# Side-chain requirements of a minibinder against a NUDIX hydrolase

The target was a NUDIX hydrolase from Paracoccaceae, possibly one domain of the full protein. The starting site lay along its N-terminal loop and helix, which presented aromatic and aliphatic side chains to a helical minibinder of 70 residues. All structures and binding outcomes described here were computed, and none was measured.

Target sequence: MDAHKFPWLENVKLMLSRPKAVQLGALCFRQGKGGKLEVLLITSSRGRWILPKGWPISGLDSWETALQEAWEEAGVREGKPWRRPLTSYQTVKKHDSGLERDCTVWVYPVEVTQMRKDYPEADKRQRAWLSIDGACQRADDPGVCDVLKQFAQEMEAKA

Starting binder sequence: SAELDRQFRILEQGVRQLGEVSAEARRLLRRNRRARRRYRREGPPEEETAELLRSHAREILRIFAEVMAQ

Predicted structure:
Amino acid sequence: MDAHKFPWLENVKLMLSRPKAVQLGALCFRQGKGGKLEVLLITSSRGRWILPKGWPISGLDSWETALQEAWEEAGVREGKPWRRPLTSYQTVKKHDSGLERDCTVWVYPVEVTQMRKDYPEADKRQRAWLSIDGACQRADDPGVCDVLKQFAQEMEAKA
Amino acid sequence: SAELDRQFRILEQGVRQLGEVSAEARRLLRRNRRARRRYRREGPPEEETAELLRSHAREILRIFAEVMAQ
């Protein structure tokens, strides 16, 4: 196809294409009393309970991005991230233009060692430490619950 | 939005060029221009407008394939 004769053609084809977006998420966890796992959820701007997550950051590995989002959105000051993702889940992201994109969120567990109350988005978000079951019930996206169940299975296998 | 304005411009470029050799494309050009004027005047929902533009994009590609097959 001669792009010089029809410069608009590729752009029209792109209008019909919606490649999936990728975000990085943090499954922040700690051992509670009795060795029971607790995980951290936060609210979105619309009040939905989610994992901390965001777009890839130039110059950072995916696990570094997840840790950065955990700090900015949830106040995780220090944590020990897994260097490989646990799993992913699918969701839908709505852009400012009104376009919706399927989005894959790759999830990195982060063992939390220090929290702070004064963090970048503290005035915009609520956060809650919950049991695995409590987080599954609280999370608004069923994909998050699937991730939490897989995490619990992985942690039980390691114990 | 700036993205929808860009998409209107892309489609107009294509239907204008195809309209030189296709009556169907000339009709689509008029439809696309009418849609753009309505969007600017009334501001229909962004997603509704985006879906209309995707429909016009599909028509342009079909017309292009027919023109190139001749």
């Amino acid at each position: 196809m001669d792009a010089h004769k029809f410069p608009w053609l590729e752009n029209v084809k792109l209008m019909l294409s919606r490649p999936k977006a990728v975000q990085l998420g943090a499954l922040c966890f700690r051992q509670g009393k009795g060795g029971k796992l607790e995980v951290l959820l936060i609210t979105s701007s619309r009040g939905r309970w989610i994992l901390p997550k965001g777009w890839p950051i130039s110059g950072l590995d995916s696990w570094e991005t997840a840790l950065q989002e955990a700090w900015e959105e949830a106040g995780v000051r220090e944590g020990k991230p897994w260097r490989r993702p646990l799993t992913s889940y699918q969701t839908v992201k709505k852009h400012d233009s009104g376009l919706e994109r399927d989005c894959t969120v790759w999830v990195y567990p982060v063992e939390v060692t220090q929290m702070r109350k004064d963090y970048p988005e503290a005035d915009k978000r609520q956060r809650a430490w919950l049991s695995i079951d409590g987080a599954c019930q609280r999370a608004d996206d069923p994909g998050v619950c699937d991730v939490l169940k897989q995490f619990a299975q992985e942690m039980e296998a390691k114990a | 939005s700036a993205e929808l304005d860009r998409q209107f411009r892309i489609l107009e470029q294509g239907v204008r060029q195809l309209g030189e050799v296709s009556a169907e494309a000339r009709r689509l050009l008029r439809r696309n221009r009418r849609a753009r004027r309505r969007y600017r005047r009334e501001g229909p929902p962004e997603e509704e407008t985006a879906e209309l533009l995707r429909s016009h994009a599909r028509e342009i590609l079909r017309i292009f394939a027919e023109v190139m097959a001749q």

In binder helix 1, Q7 and L11 rested on target M15, I10 on target N11, and Q13 and L18 on target W8, while Q17 hydrogen-bonded to the target's W8 and K5 backbone. In helix 3, R54, A57 and R58 surrounded target L16, and I60, L61, F64 and M68 covered the surface around target F6, W8 and V12. Each mutant was compared with the baseline, the best design up to that point. Mutations always refer to the binder.

1. E47T with A57Y underperformed the starting design in silico. Binder E47 had made no steady contact, whereas A57 had sat against target L16. The mutant could not be placed confidently. A tyrosine ring may have been too bulky for a space occupied by a methyl group, although its effect was not isolated.

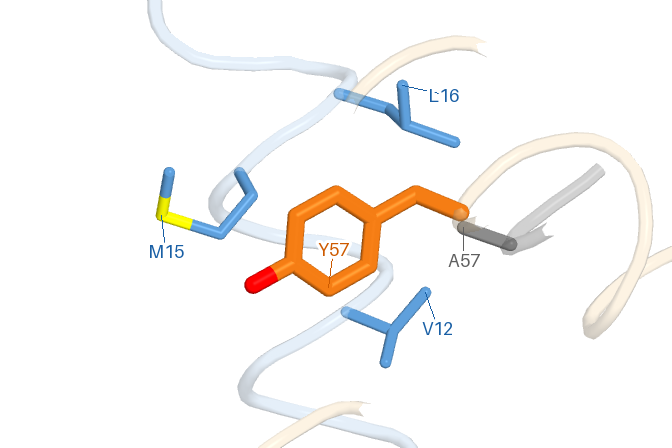
A57Y near target V12, M15 and L16, with the old side chain in gray, the new one in orange and target residues in blue. These views use one predicted model apiece and draw its polar contacts as dashes; the discussion ignores those that don't recur across predictions.

2. E47D with E48V greatly improved predicted binding and became the baseline. Neither glutamate had engaged the target steadily. In a shifted pose, D47 touched target V22 and hydrogen-bonded to target W106, while V48 nestled among target V22, L24, P56 and W106. Binder R31 and R38 gained hydrogen bonds to the target's S58 and G59 backbone, respectively. Replacing a charge with a compact nonpolar group plausibly let the helix settle onto this hydrophobic patch, but both mutations may have contributed.

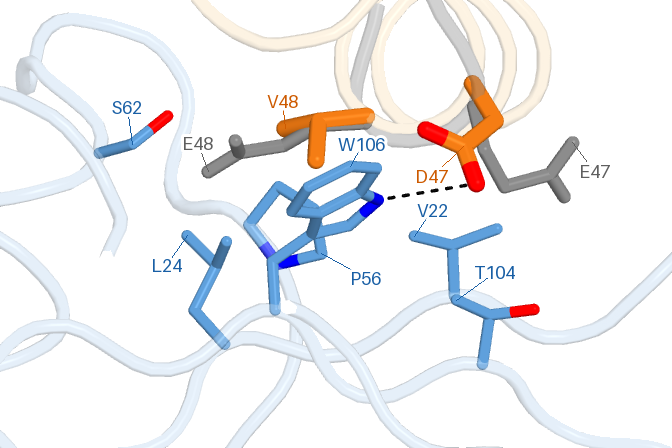
E47D and E48V near target V22, L24, P56 and W106, with the old binder laid onto the new pose.

3. E51D with F64Y was far inferior by the score. Binder E51 had hydrogen-bonded to the target V22 backbone and lain against target V22, W55 and P56. The shorter aspartate lost that bond and the W55 contact, whereas Y64 retained target F6, W8 and L9. Insufficient reach at position 51 was the more visible explanation, though the added hydroxyl might also have been costly.

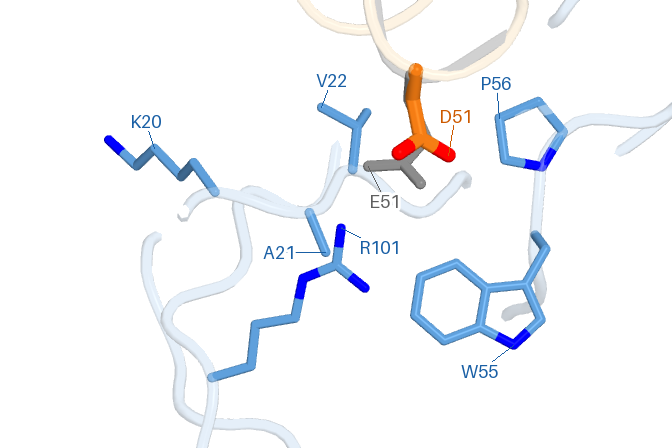
E51D beside target V22, W55 and P56.

4. I60Y with L61F was predicted to be severely damaging. Y60 exchanged packing against target W8 for a hydrogen bond to it, and F61 spread beyond target V12 and K13 to L9 and L16. Despite some new contacts elsewhere, binder Q13, L18 and F64 all lost their packing against target W8, suggesting that the larger rings disturbed the fit around this tryptophan.

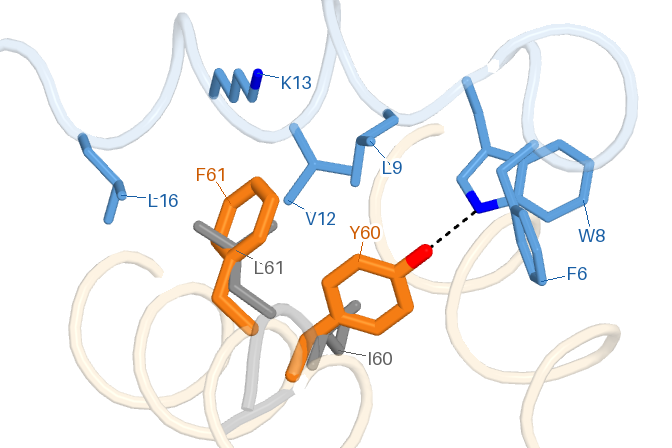
I60Y and L61F among target W8, L9, V12, K13 and L16.

5. With R58V and L61N, predicted binding was reduced. V58 still touched target L16, but N61 gave up the leucine's contacts with target V12 and K13 for L16. Binder E51 also lost its bond to the target V22 backbone while gaining a salt bridge to target R18. A polar amide probably suited this helix face less well than leucine.

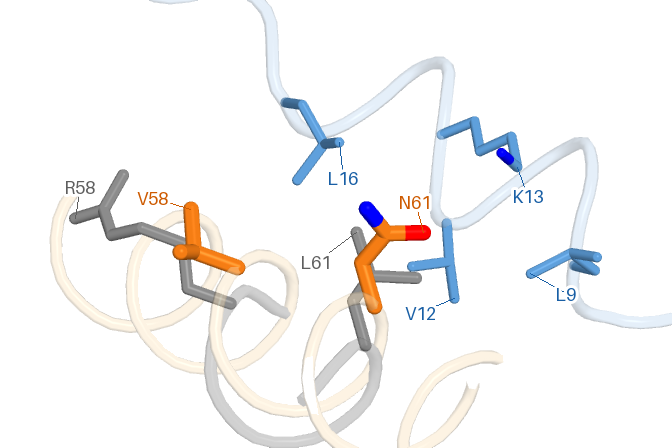
R58V and L61N near target V12, K13 and L16.

6. The L11R and R54E mutant underperformed by a wide margin in silico. Binder L11 had contacted target M15, and R54 had lain against target L16 and P19 while hydrogen-bonding to the K20 backbone. No reliable pose emerged. Placing a charge against methionine and removing arginine's hydrogen-bond donors were both plausible penalties.

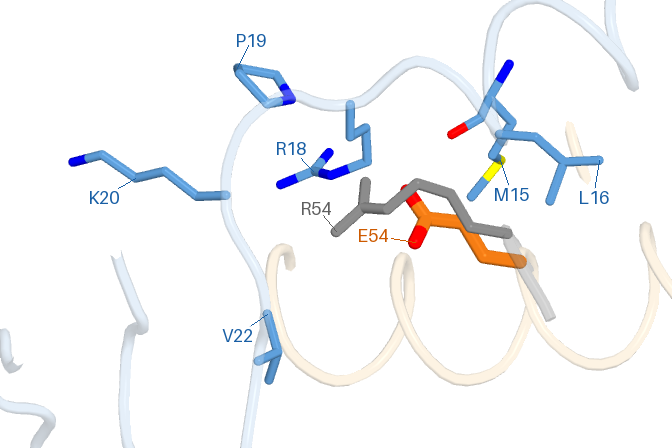
R54E beside target L16, R18, P19 and K20.

7. R31E with E51A sharply reduced predicted binding. Position 31 traded a hydrogen bond to target S58 for one to the G59 backbone. A51 only grazed target V22 and P56, without the glutamate's backbone bond or its contact with target W55. As in mutant 3, this suggested that position 51 needed a longer side chain.

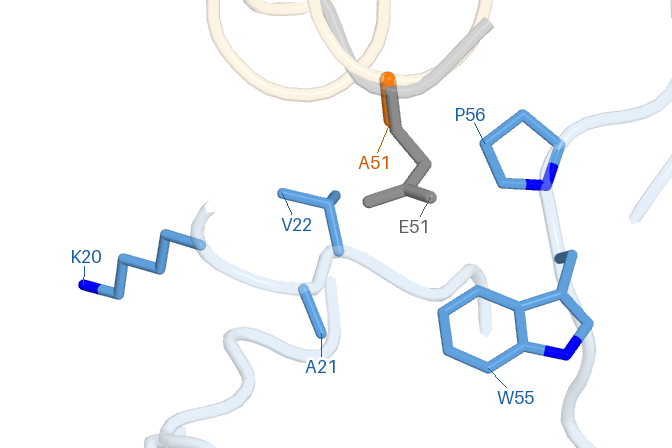
E51A facing target V22, W55 and P56.

8. L18M with R54W was markedly inferior by the score. The mutations altered a contact with target W8 and replaced the arginine that had bonded to the target K20 backbone. A rigid indole might have been unable to follow arginine's flexible path, but the modelled complex was too uncertain to show a cause.

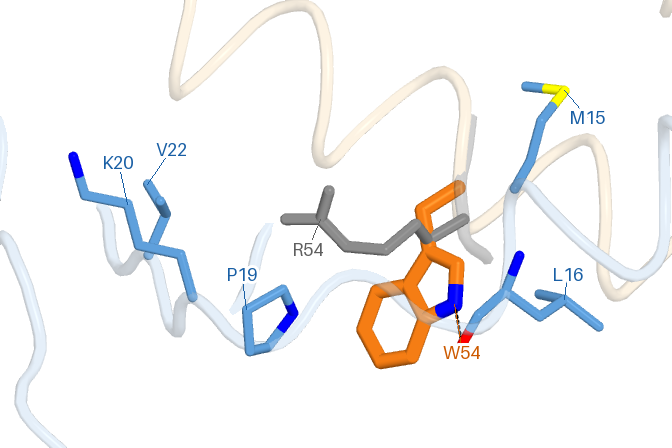
R54W near target L16, P19 and K20.

9. D47Q with S55Q strongly outperformed the baseline in silico, and both mutations were carried forward. Q47 preserved the contact with target V22 and the hydrogen bond to target W106. Where S55 had lacked a steady partner, Q55 hydrogen-bonded to the target P56 backbone. The longer amide's reach offered a likely explanation, although removing the charge at position 47 may also have helped.

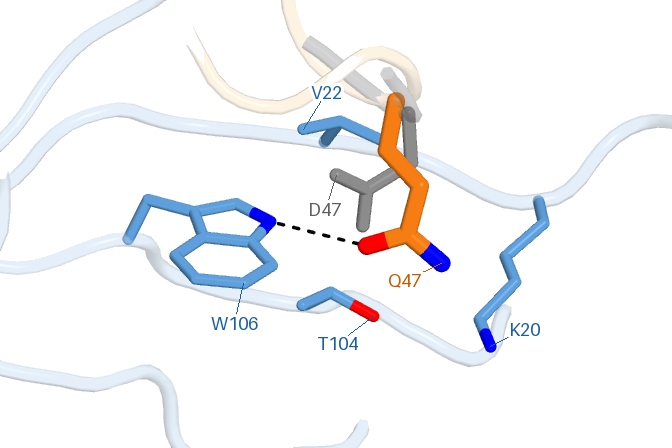
D47Q beside target V22, T104 and W106.

10. I10T with E42N left predicted binding essentially unchanged, so mutant 9 remained the baseline. T10 kept the contact with target N11 and added target W8. N42 lost the glutamate's interactions with target D61, S62, W63 and R84, including a potentially repulsive approach to D61. Either gains and losses cancelled, or these contacts mattered little.

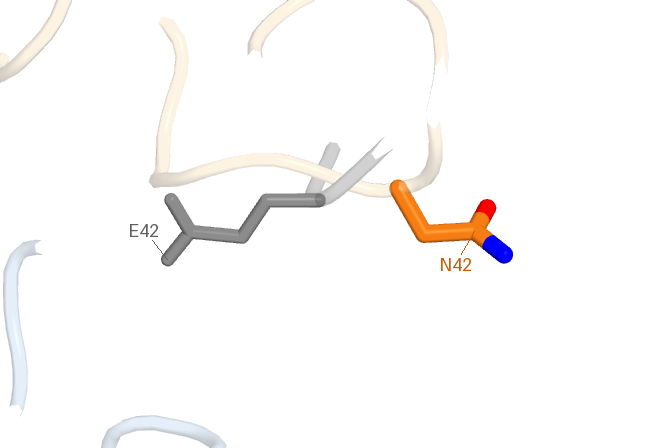
E42N with the old binder laid onto the new pose and no target residue close enough to draw.

11. Q7M with I10H was predicted to be tolerated, with no clear advantage, and was not adopted. M7 rested on target M15 and H10 on target N11, just as their predecessors had. This end of helix 1 therefore appeared to accept varied chemistry.

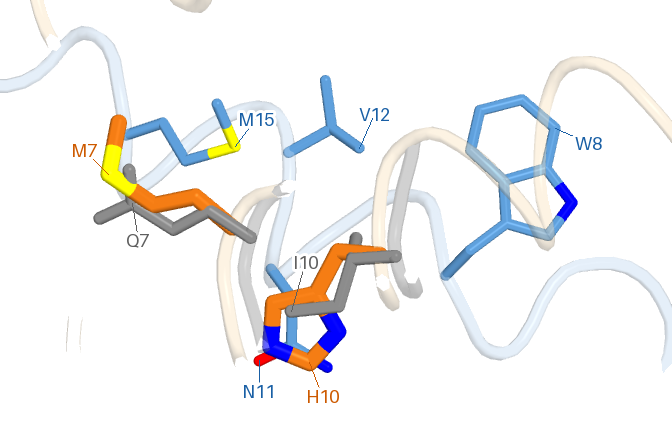
Q7M and I10H near target W8, N11, V12 and M15.

12. For R6T with L53F, predicted binding was greatly reduced. Position 6 lost a marginal contact with target N11, and F53, like the leucine, only brushed target M15. These local changes did not explain the outcome, although elsewhere binder R38 lost its salt bridge to target E64.

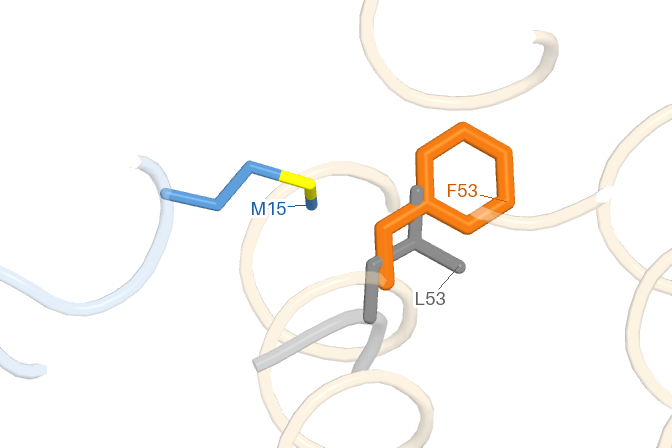
L53F beside target M15.

13. V48F with A57G was predicted to be highly damaging. Binder V48 had fitted among target L24, P56 and W106, and A57 against target L16, but the mutant had no dependable placement. Phenylalanine may have overfilled the valine's site, while glycine removed a packing group and could have destabilized the helix.

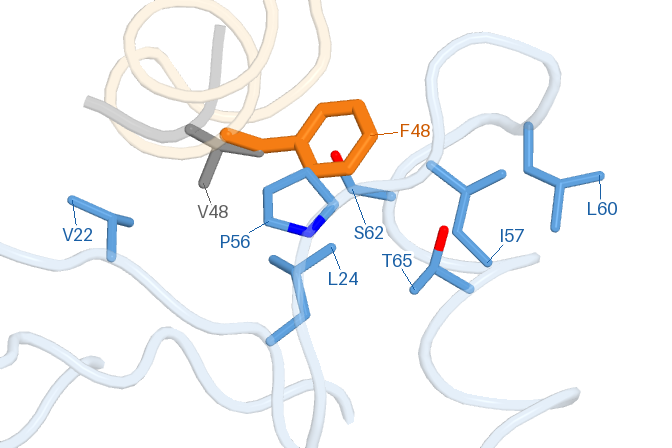
V48F near target V22, L24 and P56, with the mutant laid onto the earlier design's pose.

14. E51Q with Q55F substantially underperformed in silico. Binder E51 and Q55 had hydrogen-bonded to the target backbone at V22 and P56, respectively, and the mutant's pose was uncertain. Phenylalanine had no side-chain donor for the latter bond, and glutamine, despite matching glutamate in length, may have been a poorer acceptor for the former.

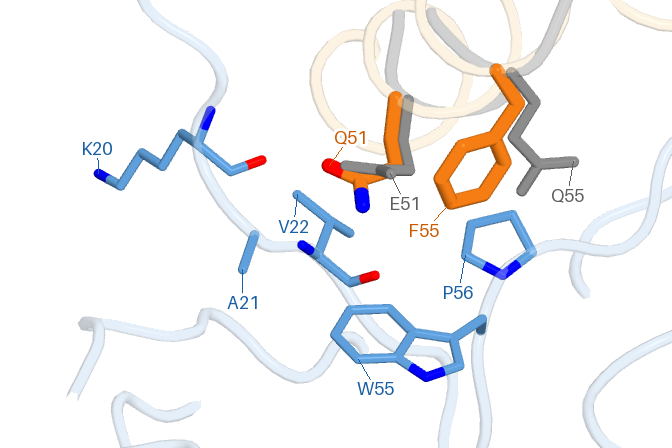
E51Q and Q55F near target V22, W55 and P56.

15. E51D with M68F was much inferior to the baseline by the score. Binder E51 had bonded to target V22 and M68 had touched target F6; the new contacts could not be assigned confidently. A second poor result with aspartate again implicated side-chain length, though both cases included another mutation.

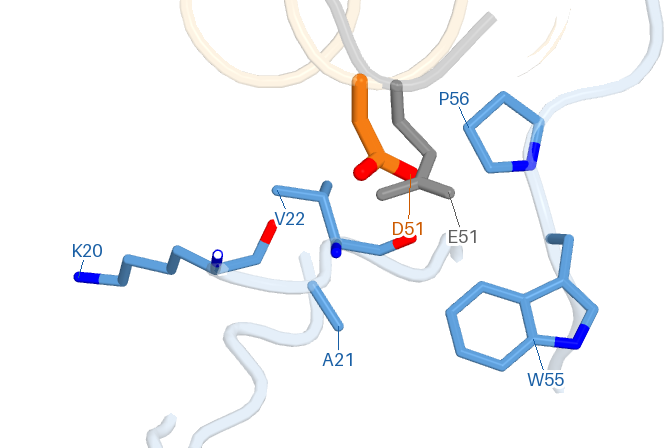
E51D near target A21, V22, W55 and P56.

16. I10T with L52I was predicted to be advantageous and became the baseline. T10 again added target W8 to its contact with target N11. I52 retained target P56 and S58 but lost the leucine's contact with target I57. Either the added tryptophan contact or a better fit against the loop could have been responsible; mutant 10 did not settle this, because I10T had been paired there with E42N.

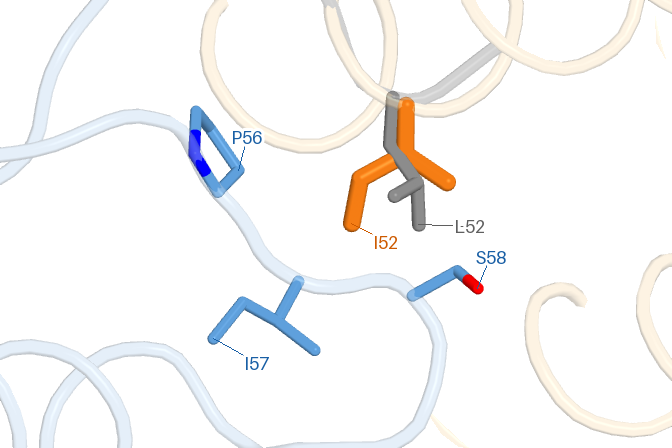
L52I against target P56, I57 and S58.

17. V48E with I52L, restoring two starting residues, heavily reduced predicted binding. Neither position kept a steady target contact, and binder R38 lost its interactions with target G59, L60 and E64. Because leucine had served at position 52 in earlier baselines, the likelier cause was a carboxylate facing the nonpolar patch of target L24, P56 and W106.

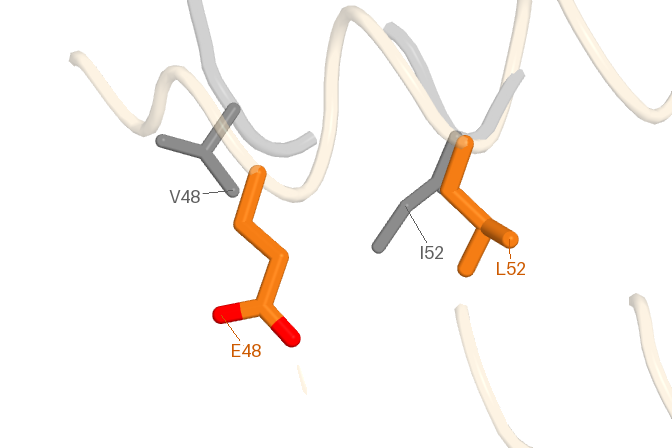
V48E and I52L with the old binder laid onto the new pose and no target residue within drawing range.

18. The V48L and F64L mutant was far inferior by the score, and its position on the target was unresolved. Leucine at position 48 may have crowded target L24, P56 and W106. At position 64, it removed an aromatic ring that had spanned target M1, F6, W8 and L9. Preserving hydrophobicity alone was apparently insufficient.

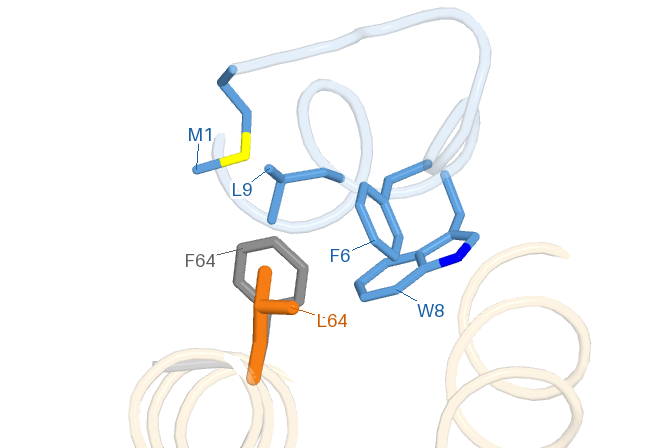
F64L among target M1, F6, W8 and L9, with the mutant laid onto the earlier design's pose.

19. V48T with M68I underperformed severely in silico and yielded no trustworthy complex. Threonine resembled valine in shape but would have brought a hydroxyl to the patch around target L24 and W106. The branched isoleucine might also have failed to reach target F6 as methionine had. The two effects could not be separated.

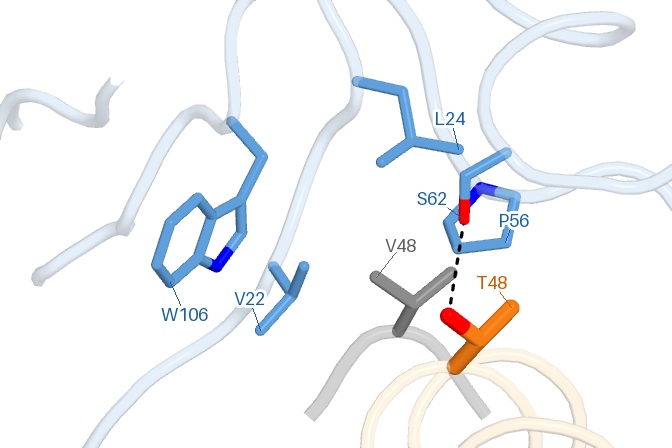
V48T near target V22, L24, P56 and W106.

The best design overall was mutant 16, which carried I10T, E47Q, E48V, L52I and S55Q relative to the start. It was far superior to the starting design by the score, and its interface was predicted with confidence.

Final binder sequence: SAELDRQFRTLEQGVRQLGEVSAEARRLLRRNRRARRRYRREGPPEQVTAEILRQHAREILRIFAEVMAQ

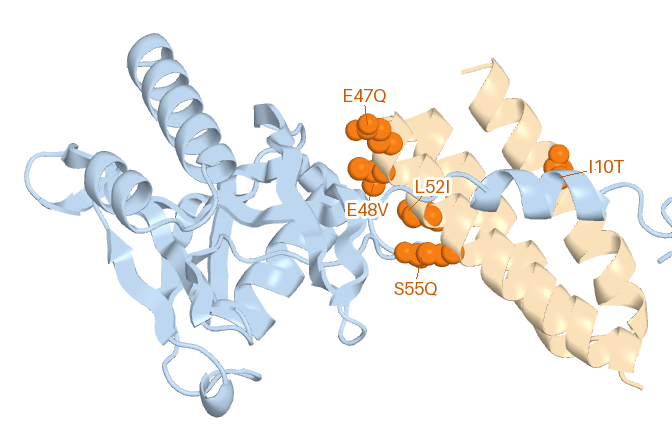
The final complex, with the target in pale blue, the binder in pale orange and side chains that differ from the start as orange spheres.

Taken together, the predictions favored a binder that extended from the target's N-terminal helix onto its strands and the loop around target P56. Binder helix 3 carried most of this interface. It fared best with a compact, nonpolar valine at position 48 against target L24, P56 and W106, and an aliphatic residue at position 52. Around these, long polar side chains supplied hydrogen bonds: Q47 to target W106, and E51, R54 and Q55 to the target backbone at V22, K20 and P56. From helix 2, R38 paired with the acidic target residues D61 and E64.

At the target's N-terminal surface, the predictions favored retaining the binder's small A57, aliphatic L11, I60 and L61, and aromatic F64, whereas binder positions 7, 10 and 42 appeared more permissive. The changes to avoid, inferred from paired mutations, were added charge, polarity or bulk at position 48, shortening or neutralizing E51, replacing R54 with an acidic or aromatic residue, and introducing large rings at positions 57, 60 and 61.